# Designing a minibinder against an MmcQ/YjbR family protein

The target was a predicted DNA-binding protein of the MmcQ/YjbR family, from the Terrabacteria group.

Target sequence: MTEKRDWSEVRDAVREFALGLPGAVEEFPWGECVIKVNKKIFVFLGVGDGSHPPAVTVKLTDADAHAHALSMPGARPAGYGLGKSGWVWLPLDEEGAPPAALLCDWAEESYRVVAPKRLVTELDSAALPGEGEGG

Starting binder sequence: PPGYTAFDALDLAQRFHRGEGQGIPAAAAELRSLVENGLVNDQFFEFFELIIAQVASAEDKEMYEAFRDYARRLRAAQ

The two are predicted to dock like this:
């Protein structure tokens, strides 16, 4: 039996959402899934195989969003010097962990912090037909 | 090995430079083990470059750069 069913679906939803943002690409350095825009990471998704606590890590510099994310169960400033830059580590396997929709909102905020302005402008303009979310 | 992530490598870099826990010898032994197992590879260095670009503190950048350079020397000595 496995204990990972709900977090796996949430992680997959965040992954699919983040990959839909302009210029987003997925890479797997050391098997860890990261999503980048213009060669910079805007979401860390971890390895996804249950070998480490499942988490989403996003960069939130807006004070209200940052405080909201840190209020989530088990959430911490990301370690390794990243927390100083606004990165928040959000475990997915905690009781009361954030729903996928909220994590996707934070992934978009992280994208807006990290991405070049021309791609943020493209995101704002491309919210109309043809953005590819219908899949 | 399975389960060892890039974040584990960043934690190692901090322990190596700052001497947390058992100090530098334990962290150095762990890094040598990663080198011997082939885990200090091109993907390892690619990830460190991405992280170095993301940290705000010059002190943290310098620490990660020094660790990366040391890891390269250990790999080259294989």
């Amino acid at each position: 039996m496995t204990e990972k069913r709900d977090w796996s679906e949430v992680r997959d939803a965040v992954r699919e959402f983040a990959l839909g943002l302009p210029g987003a690409v997925e890479e797997f350095p050391w098997g860890e899934c990261v999503i980048k825009v213009n060669k910079k990471i805007f979401v860390f998704l971890g390895v996804g195989d249950g070998s480490h606590p499942p988490a989403v890590t996003v960069k939130l510099t807006d004070a209200d969003a940052h405080a909201h994310a840190l209020s989530m169960p088990g959430a911490r400033p990301a370690g390794y010097g990243l927390g100083k830059s606004g990165w928040v580590w959000l475990p997915l396997d905690e009781e009361g962990a954030p729903p996928a929709a909220l994590l996707c909102d934070w992934a978009e905020e992280s994208y807006r912090v990290v991405a070049p302005k021309r791609l943020v402008t493209e995101l704002d303009s491309a919210a109309l037909p043809g953005e590819g979310e219908g899949g | 090995p399975p389960g060892y992530t890039a974040f584990d490598a960043l934690d190692l870099a901090q322990r190596f430079h700052r001497g947390e826990g058992q100090g530098i010898p334990a962290a150095a032994a762990e890094l040598r083990s990663l080198v011997e197992n082939g885990l200090v590879n091109d993907q390892f260095f690619e990830f460190f470059e991405l992280i170095i670009a993301q940290v705000a503190s010059a002190e943290d950048k310098e620490m990660y750069e020094a660790f990366r350079d040391y890891a390269r020397r250990l790999r080259a000595a294989q």

Every structure and every effect on binding described here was computed, so each is a plausible guess and none is a measurement.

## 1. V40R

In the prediction, mutant V40R behaved as a poorer binder than the starting design. The substitution put a long, positively charged side chain in place of a small hydrophobic one in a binder loop. Neither design could be placed reliably on the target, so no contacts explained the drop. The starting design remained the incumbent, the best so far and the basis for the next mutant.

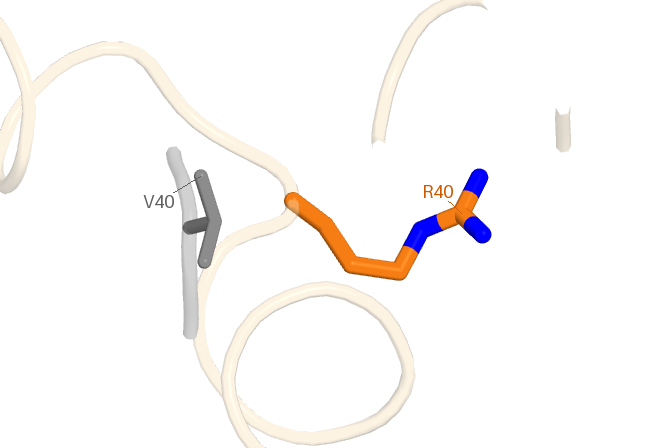
V40R with the old binder laid onto the new pose, the old side chain gray and the new one orange; target residues, blue in close-ups, are too distant to appear here. Each close-up shows one of several predicted models, with close polar atoms joined by dashes; only those that persist from model to model count as bonds in the text.

## 2. Y64V

Predicted affinity came back essentially flat for Y64V. Trading an aromatic ring for a small branched side chain in the binder's fourth helix left the binding mode as uncertain as before, and the tyrosine stayed.

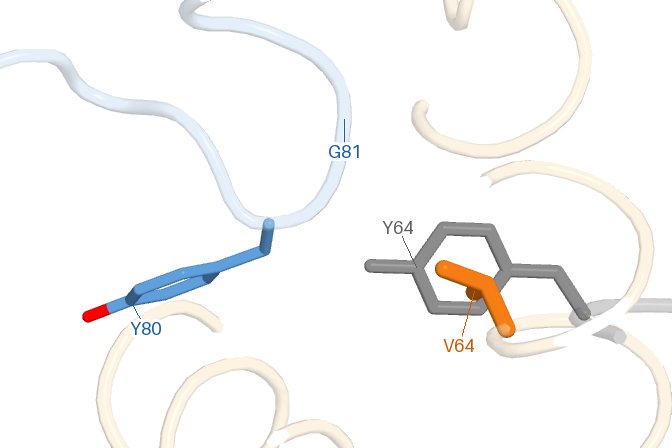
Y64V beside target residues Y80 and G81.

## 3. L50K

The calculations indicated that L50K disfavored complex formation. It added a positive charge to the binder's third helix, but without a trustworthy arrangement for either complex, the cause could not be traced.

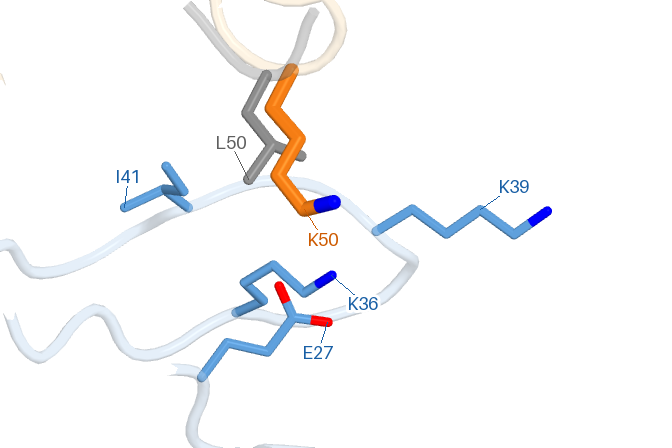
L50K with target residues E27, K36, K39 and I41.

## 4. Q54E

For Q54E, predicted binding to the target was far higher. With glutamate in its third helix, the binder settled into a well-defined position for the first time. Its E54 formed a salt bridge with target K59, a hydrogen bond to W87 and a backbone hydrogen bond with S85, while resting against L82.

Glutamine and glutamate are nearly the same size, so the likely advantage was a negative charge facing the target's lysine. This mutant became the incumbent.

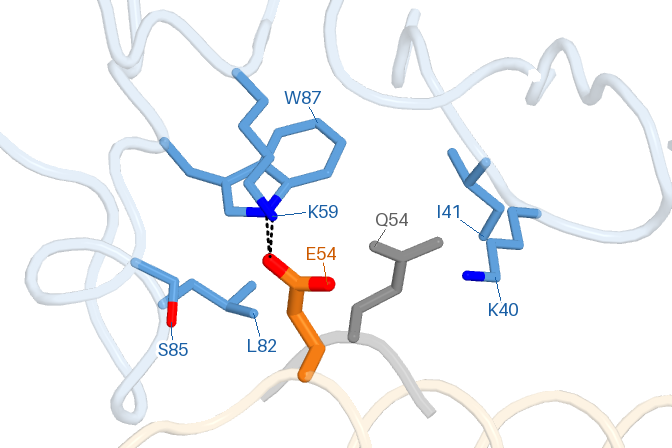
Q54E among target residues including K59, L82, S85 and W87.

## 5. I51Q

According to the prediction, I51Q made the binder worse at holding the target. The isoleucine, in the third helix, had leaned on target L82. Glutamine kept that contact and added a hydrogen bond to the backbone of target Y80.

Nearby, binder E54 exchanged its hydrogen bond to target W87 for one to S85, and binder F47 and L50 lost touch with target I41 and K40, respectively. A hydrophobic side chain probably seated this helix better.

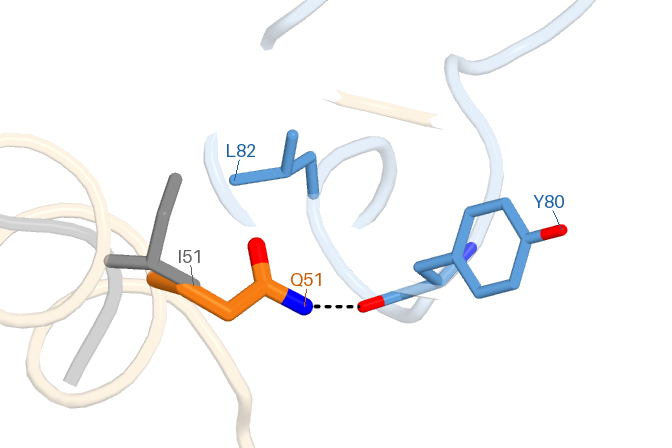
I51Q next to target residues Y80 and L82.

## 6. Q14E

The Q14E mutant was expected to bind less strongly. Both side chains, in the binder's first helix, lay against target Y80. Binder Y64 gained contact with that ring too, but binder L50 slipped from target K40, and binder E54 no longer fitted closely against target S85. The exchange that had helped at position 54 may have cost here because the new charge had no positive partner.

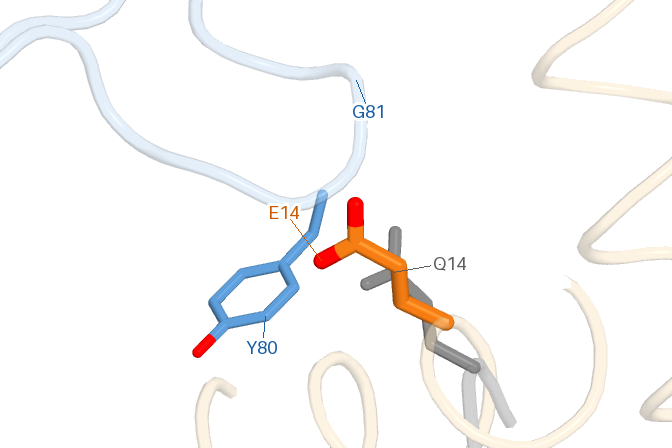
Q14E with target residues Y80 and G81.

## 7. D11E

Mutant D11E behaved as a compromised binder in the model. This first-helix residue kept its charge and its contact with target Y80 but grew by one carbon. Although binder Y64 gained contact with Y80, the binder's T5, A6 and F47 came away from the target's E32, F44 and I41, respectively. The extra length may have nudged the helix out of place.

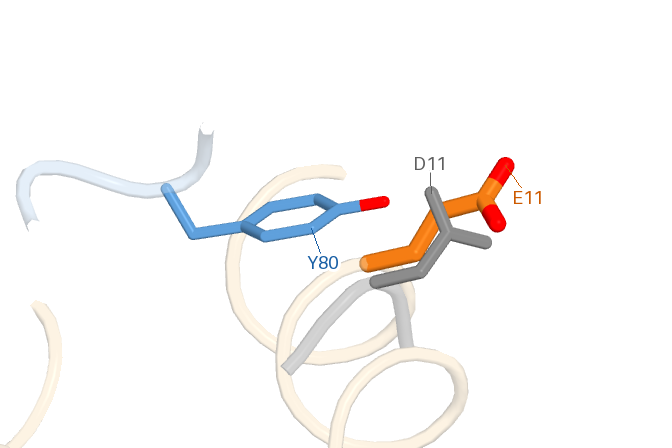
D11E beside target residue Y80.

## 8. D11T

Computed affinity went down for D11T. Threonine made a hydrogen bond to target Y80, and binder F7 reached target E32, but the binder's A6, F7 and D8 lost their respective contacts with the target's F44, T57 and H52. With both a longer acid and a neutral branched residue falling short, aspartate's combination of size and charge seemed to suit the site.

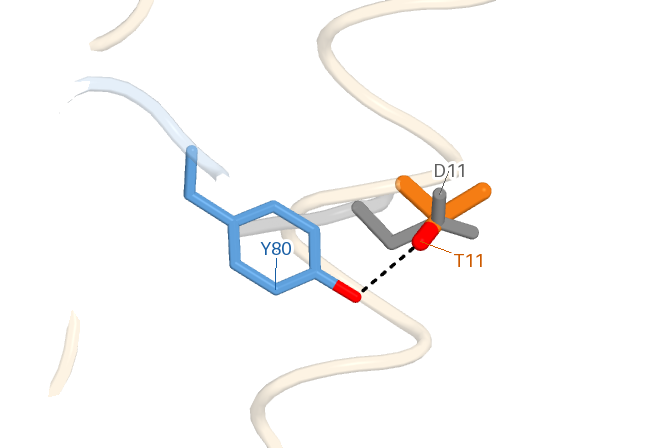
D11T beside target residue Y80.

## 9. Y64D

The calculations indicated that Y64D strongly disfavored complex formation. In the incumbent, this fourth-helix tyrosine made a hydrogen bond to the backbone of target Y80. With aspartate, the binder no longer docked convincingly at all.

A short, charged side chain presumably could not replace the tyrosine's reach or bulk. Y64V had been neutral, but it was tried before there was a well-defined interface to lose.

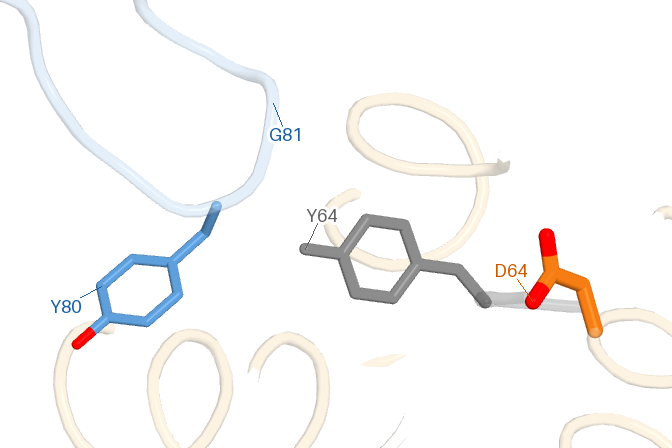
The Y64D mutant laid onto the earlier design's pose, with target residues Y80 and G81.

## 10. A6I

For A6I, modelled binding was lower. The alanine, early in the first helix, had nestled against target F44 and made a backbone hydrogen bond with E32. Isoleucine only grazed the target's W30 and E32, while binder F47 parted from target W30 and binder L50 from target K40. The larger side chain probably prevented the close approach that alanine allowed.

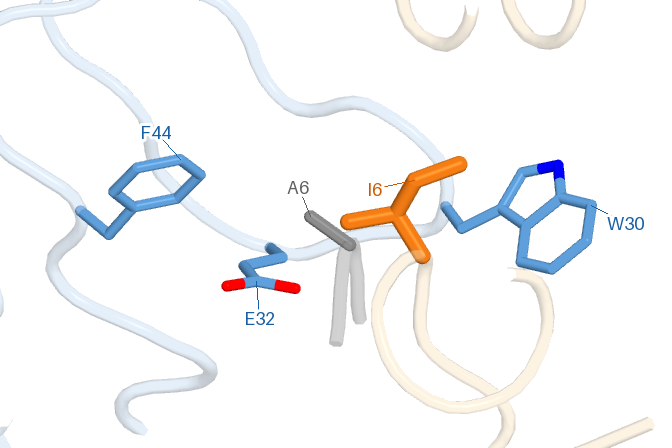
A6I with target residues W30, E32 and F44.

## 11. D8E

According to the prediction, D8E weakened the binder's hold on the target. The first-helix aspartate had sat against target H52 and hydrogen-bonded to it, whereas glutamate merely brushed it. The binder's T5, A6 and F7 also lost contact with the target's E32, F44 and T57, respectively. As at position 11, keeping the charge was apparently not enough when the length changed.

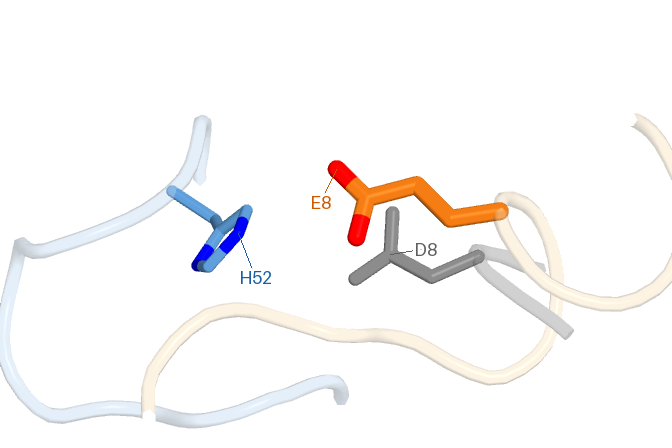
D8E next to target residue H52.

## 12. L50Q

The L50Q mutant was predicted to bind much more strongly. Leucine in the third helix had rested against target K40 and I41. Glutamine preserved both contacts and added a hydrogen bond to the backbone of I41, a strand residue.

The surrounding interface shifted too. Binder A6 met target W30 as binder A9 left it, and binder F7 and L10 reached target L82 as binder E54 eased away from L82 and S85. The likeliest source of the gain was a neutral amide that could satisfy the target's backbone while filling leucine's space. The new incumbent carried Q54E and L50Q.

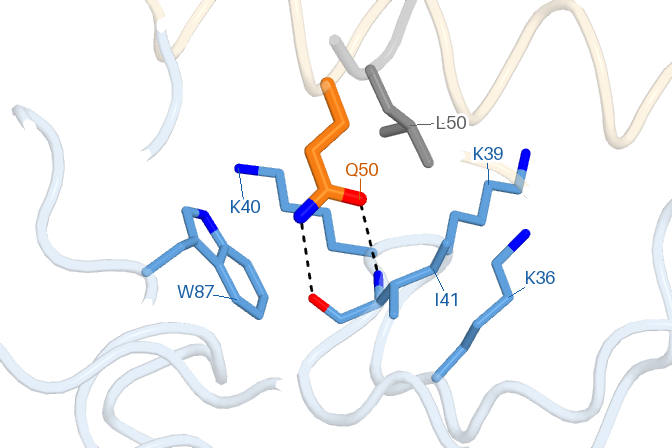
L50Q among target residues K36, K39, K40, I41 and W87.

## 13. L10N

In the model, mutant L10N behaved about as well as the incumbent. The first-helix leucine had touched target Y80 and L82. Asparagine kept Y80, gave up L82 and hydrogen-bonded to the backbone of target G79. Among other shifts, binder D60 gained a salt bridge with target K84, while binder Q43 lost a hydrogen bond to target E27. Gains and losses seemed to cancel, and leucine was retained.

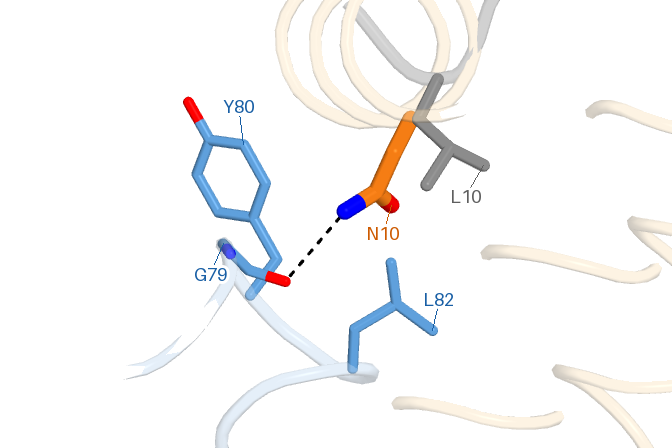
L10N with target residues G79, Y80 and L82.

## 14. A9L

Predicted affinity went up for A9L. In the incumbent, this first-helix alanine had no consistent contact with the target, but leucine reached W30, whose broad ring is a natural partner for a hydrophobic side chain.

Binder Y4 also gained a backbone-to-backbone hydrogen bond with target E32, and binder N41 bonded to the backbone of target P29. These additions apparently outweighed the losses, which included binder L39's contact with W30 and binder F7's with target L82. A9L joined Q54E and L50Q in the incumbent.

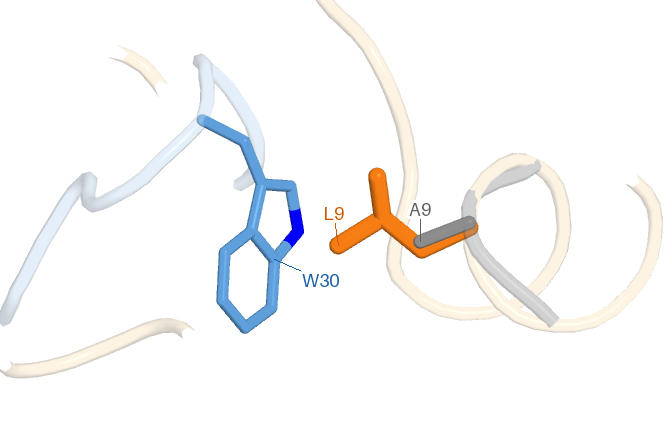
A9L beside target residue W30.

## 15. Y4F

The calculations indicated that Y4F was roughly neutral toward complex formation. In the binder's opening loop, tyrosine had lain against target W30 and made backbone-to-backbone hydrogen bonds with W30 and E32. Phenylalanine kept the ring contact without those bonds, and binder F7 regained target L82. The hydroxyl looked dispensable, but the substitution was not carried forward.

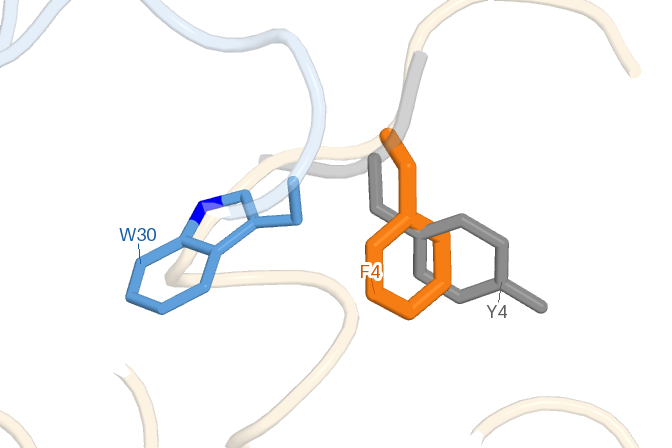
Y4F beside target residue W30.

## 16. L10F

For L10F, computed binding was far lower. Phenylalanine touched target Y80 and L82 just as leucine had, and the only contact lost was between binder D8 and target H52, which hardly explained so large a drop. Since the smaller asparagine had been tolerated, the ring may have been too bulky for this part of the first helix.

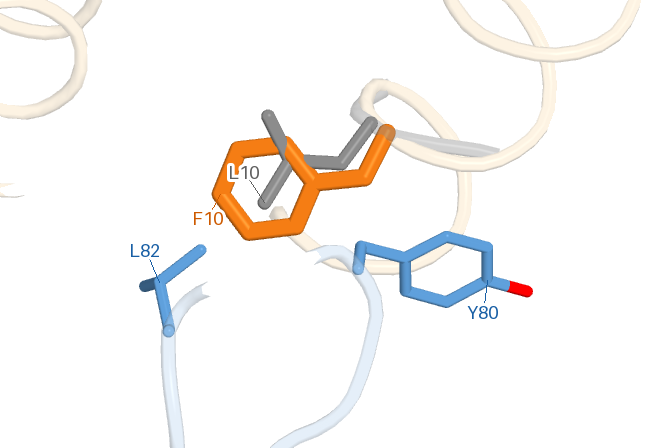
L10F with target residues Y80 and L82.

## 17. F47R

According to the prediction, F47R made the binder far worse at holding the target. From the third helix, phenylalanine had reached a hydrophobic patch formed by target W30, I41 and F44. With arginine, no dependable binding mode emerged. Pushing a charge into that oily patch was probably too costly.

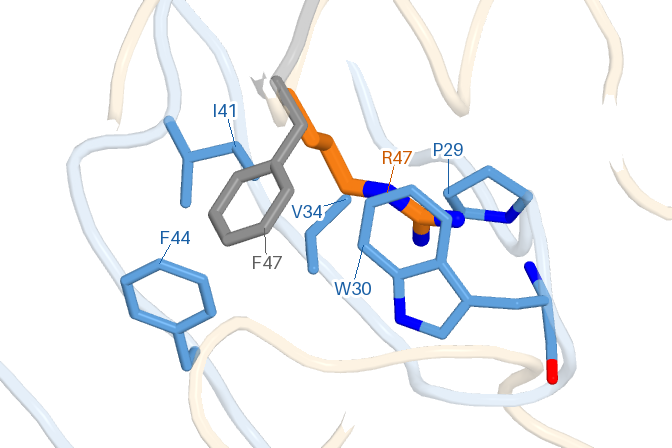
The F47R mutant laid onto the earlier design's pose, with target residues P29, W30, V34, I41 and F44.

## 18. Q14F

The Q14F mutant was expected to bind about as strongly as the incumbent. Phenylalanine lay against target Y80 as glutamine had, and no other contacts changed. Together with Q14E, this suggested that the position tolerated bulk more readily than negative charge. Glutamine stayed.

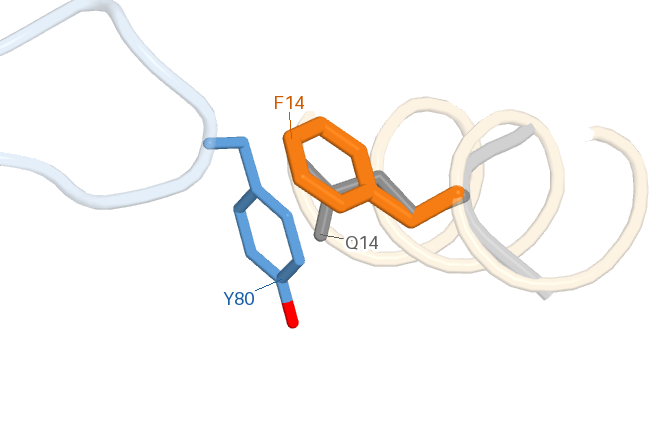
Q14F next to target residue Y80.

## 19. Q50D

Mutant Q50D behaved as a severely compromised binder in the prediction. Aspartate formed a salt bridge with target K36 but gave up glutamine's contact with K40 and its hydrogen bond to the I41 backbone. The binder's L34, L39 and F44 moved against target W30, while its A6 left W30 and its Y4 and T5 lost their links to target E32.

Aspartate was probably too short to do glutamine's job, and it lacked the amide's hydrogen bond donor. Lysine had also fared poorly here, albeit in the starting design, consistent with a preference for a neutral residue.

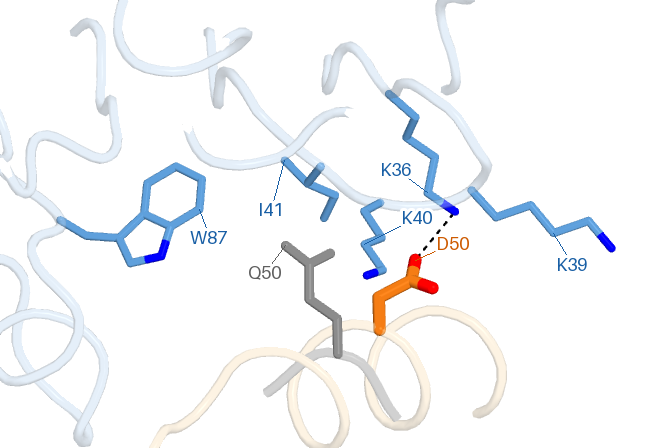
Q50D among target residues K36, K39, K40, I41 and W87.

## What this target wants from a binder

The best design overall combined A9L, L50Q and Q54E. It had a confidently modelled interface and was predicted to bind far better than the start.

Final binder sequence: PPGYTAFDLLDLAQRFHRGEGQGIPAAAAELRSLVENGLVNDQFFEFFEQIIAEVASAEDKEMYEAFRDYARRLRAAQ

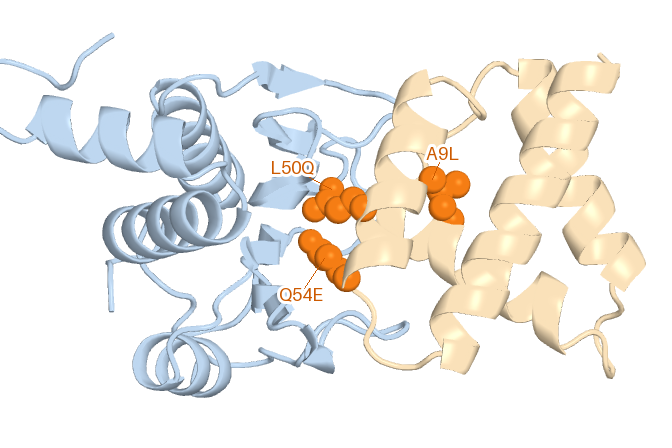
The whole final complex, with the target pale blue, the binder pale orange and the side chains that differ from the start as orange spheres.

The binder's first and third helices carried most of the interface. On the third, the predictions favored glutamate at 54 to pair with target K59 and W87, and a neutral amide at 50 to bond with the backbone of target I41. They also favored hydrophobic residues nearby: phenylalanine at 47 for the target's W30, I41 and F44, and isoleucine at 51 for its L82.

On the first helix, the predictions favored a small residue at 6, leucine at 9 to reach target W30, and short aspartates at 8 and 11, facing target H52 and Y80. Binder position 10 accepted leucine or asparagine, and 14 accepted glutamine or phenylalanine. Outside these helices, either aromatic residue tried served at 4, and tyrosine at 64 supplied a hydrogen bond to the target's Y80 backbone.

The changes to avoid, by these predictions, were extra bulk at binder positions 6 and 10, longer acids at 8 and 11, threonine at 11, glutamine at 51, acids at 14 and 64, arginine at 47, and either charge at 50. A new hydrogen bond or salt bridge did not guarantee better predicted binding, and had to be weighed against what the rest of the interface gave up.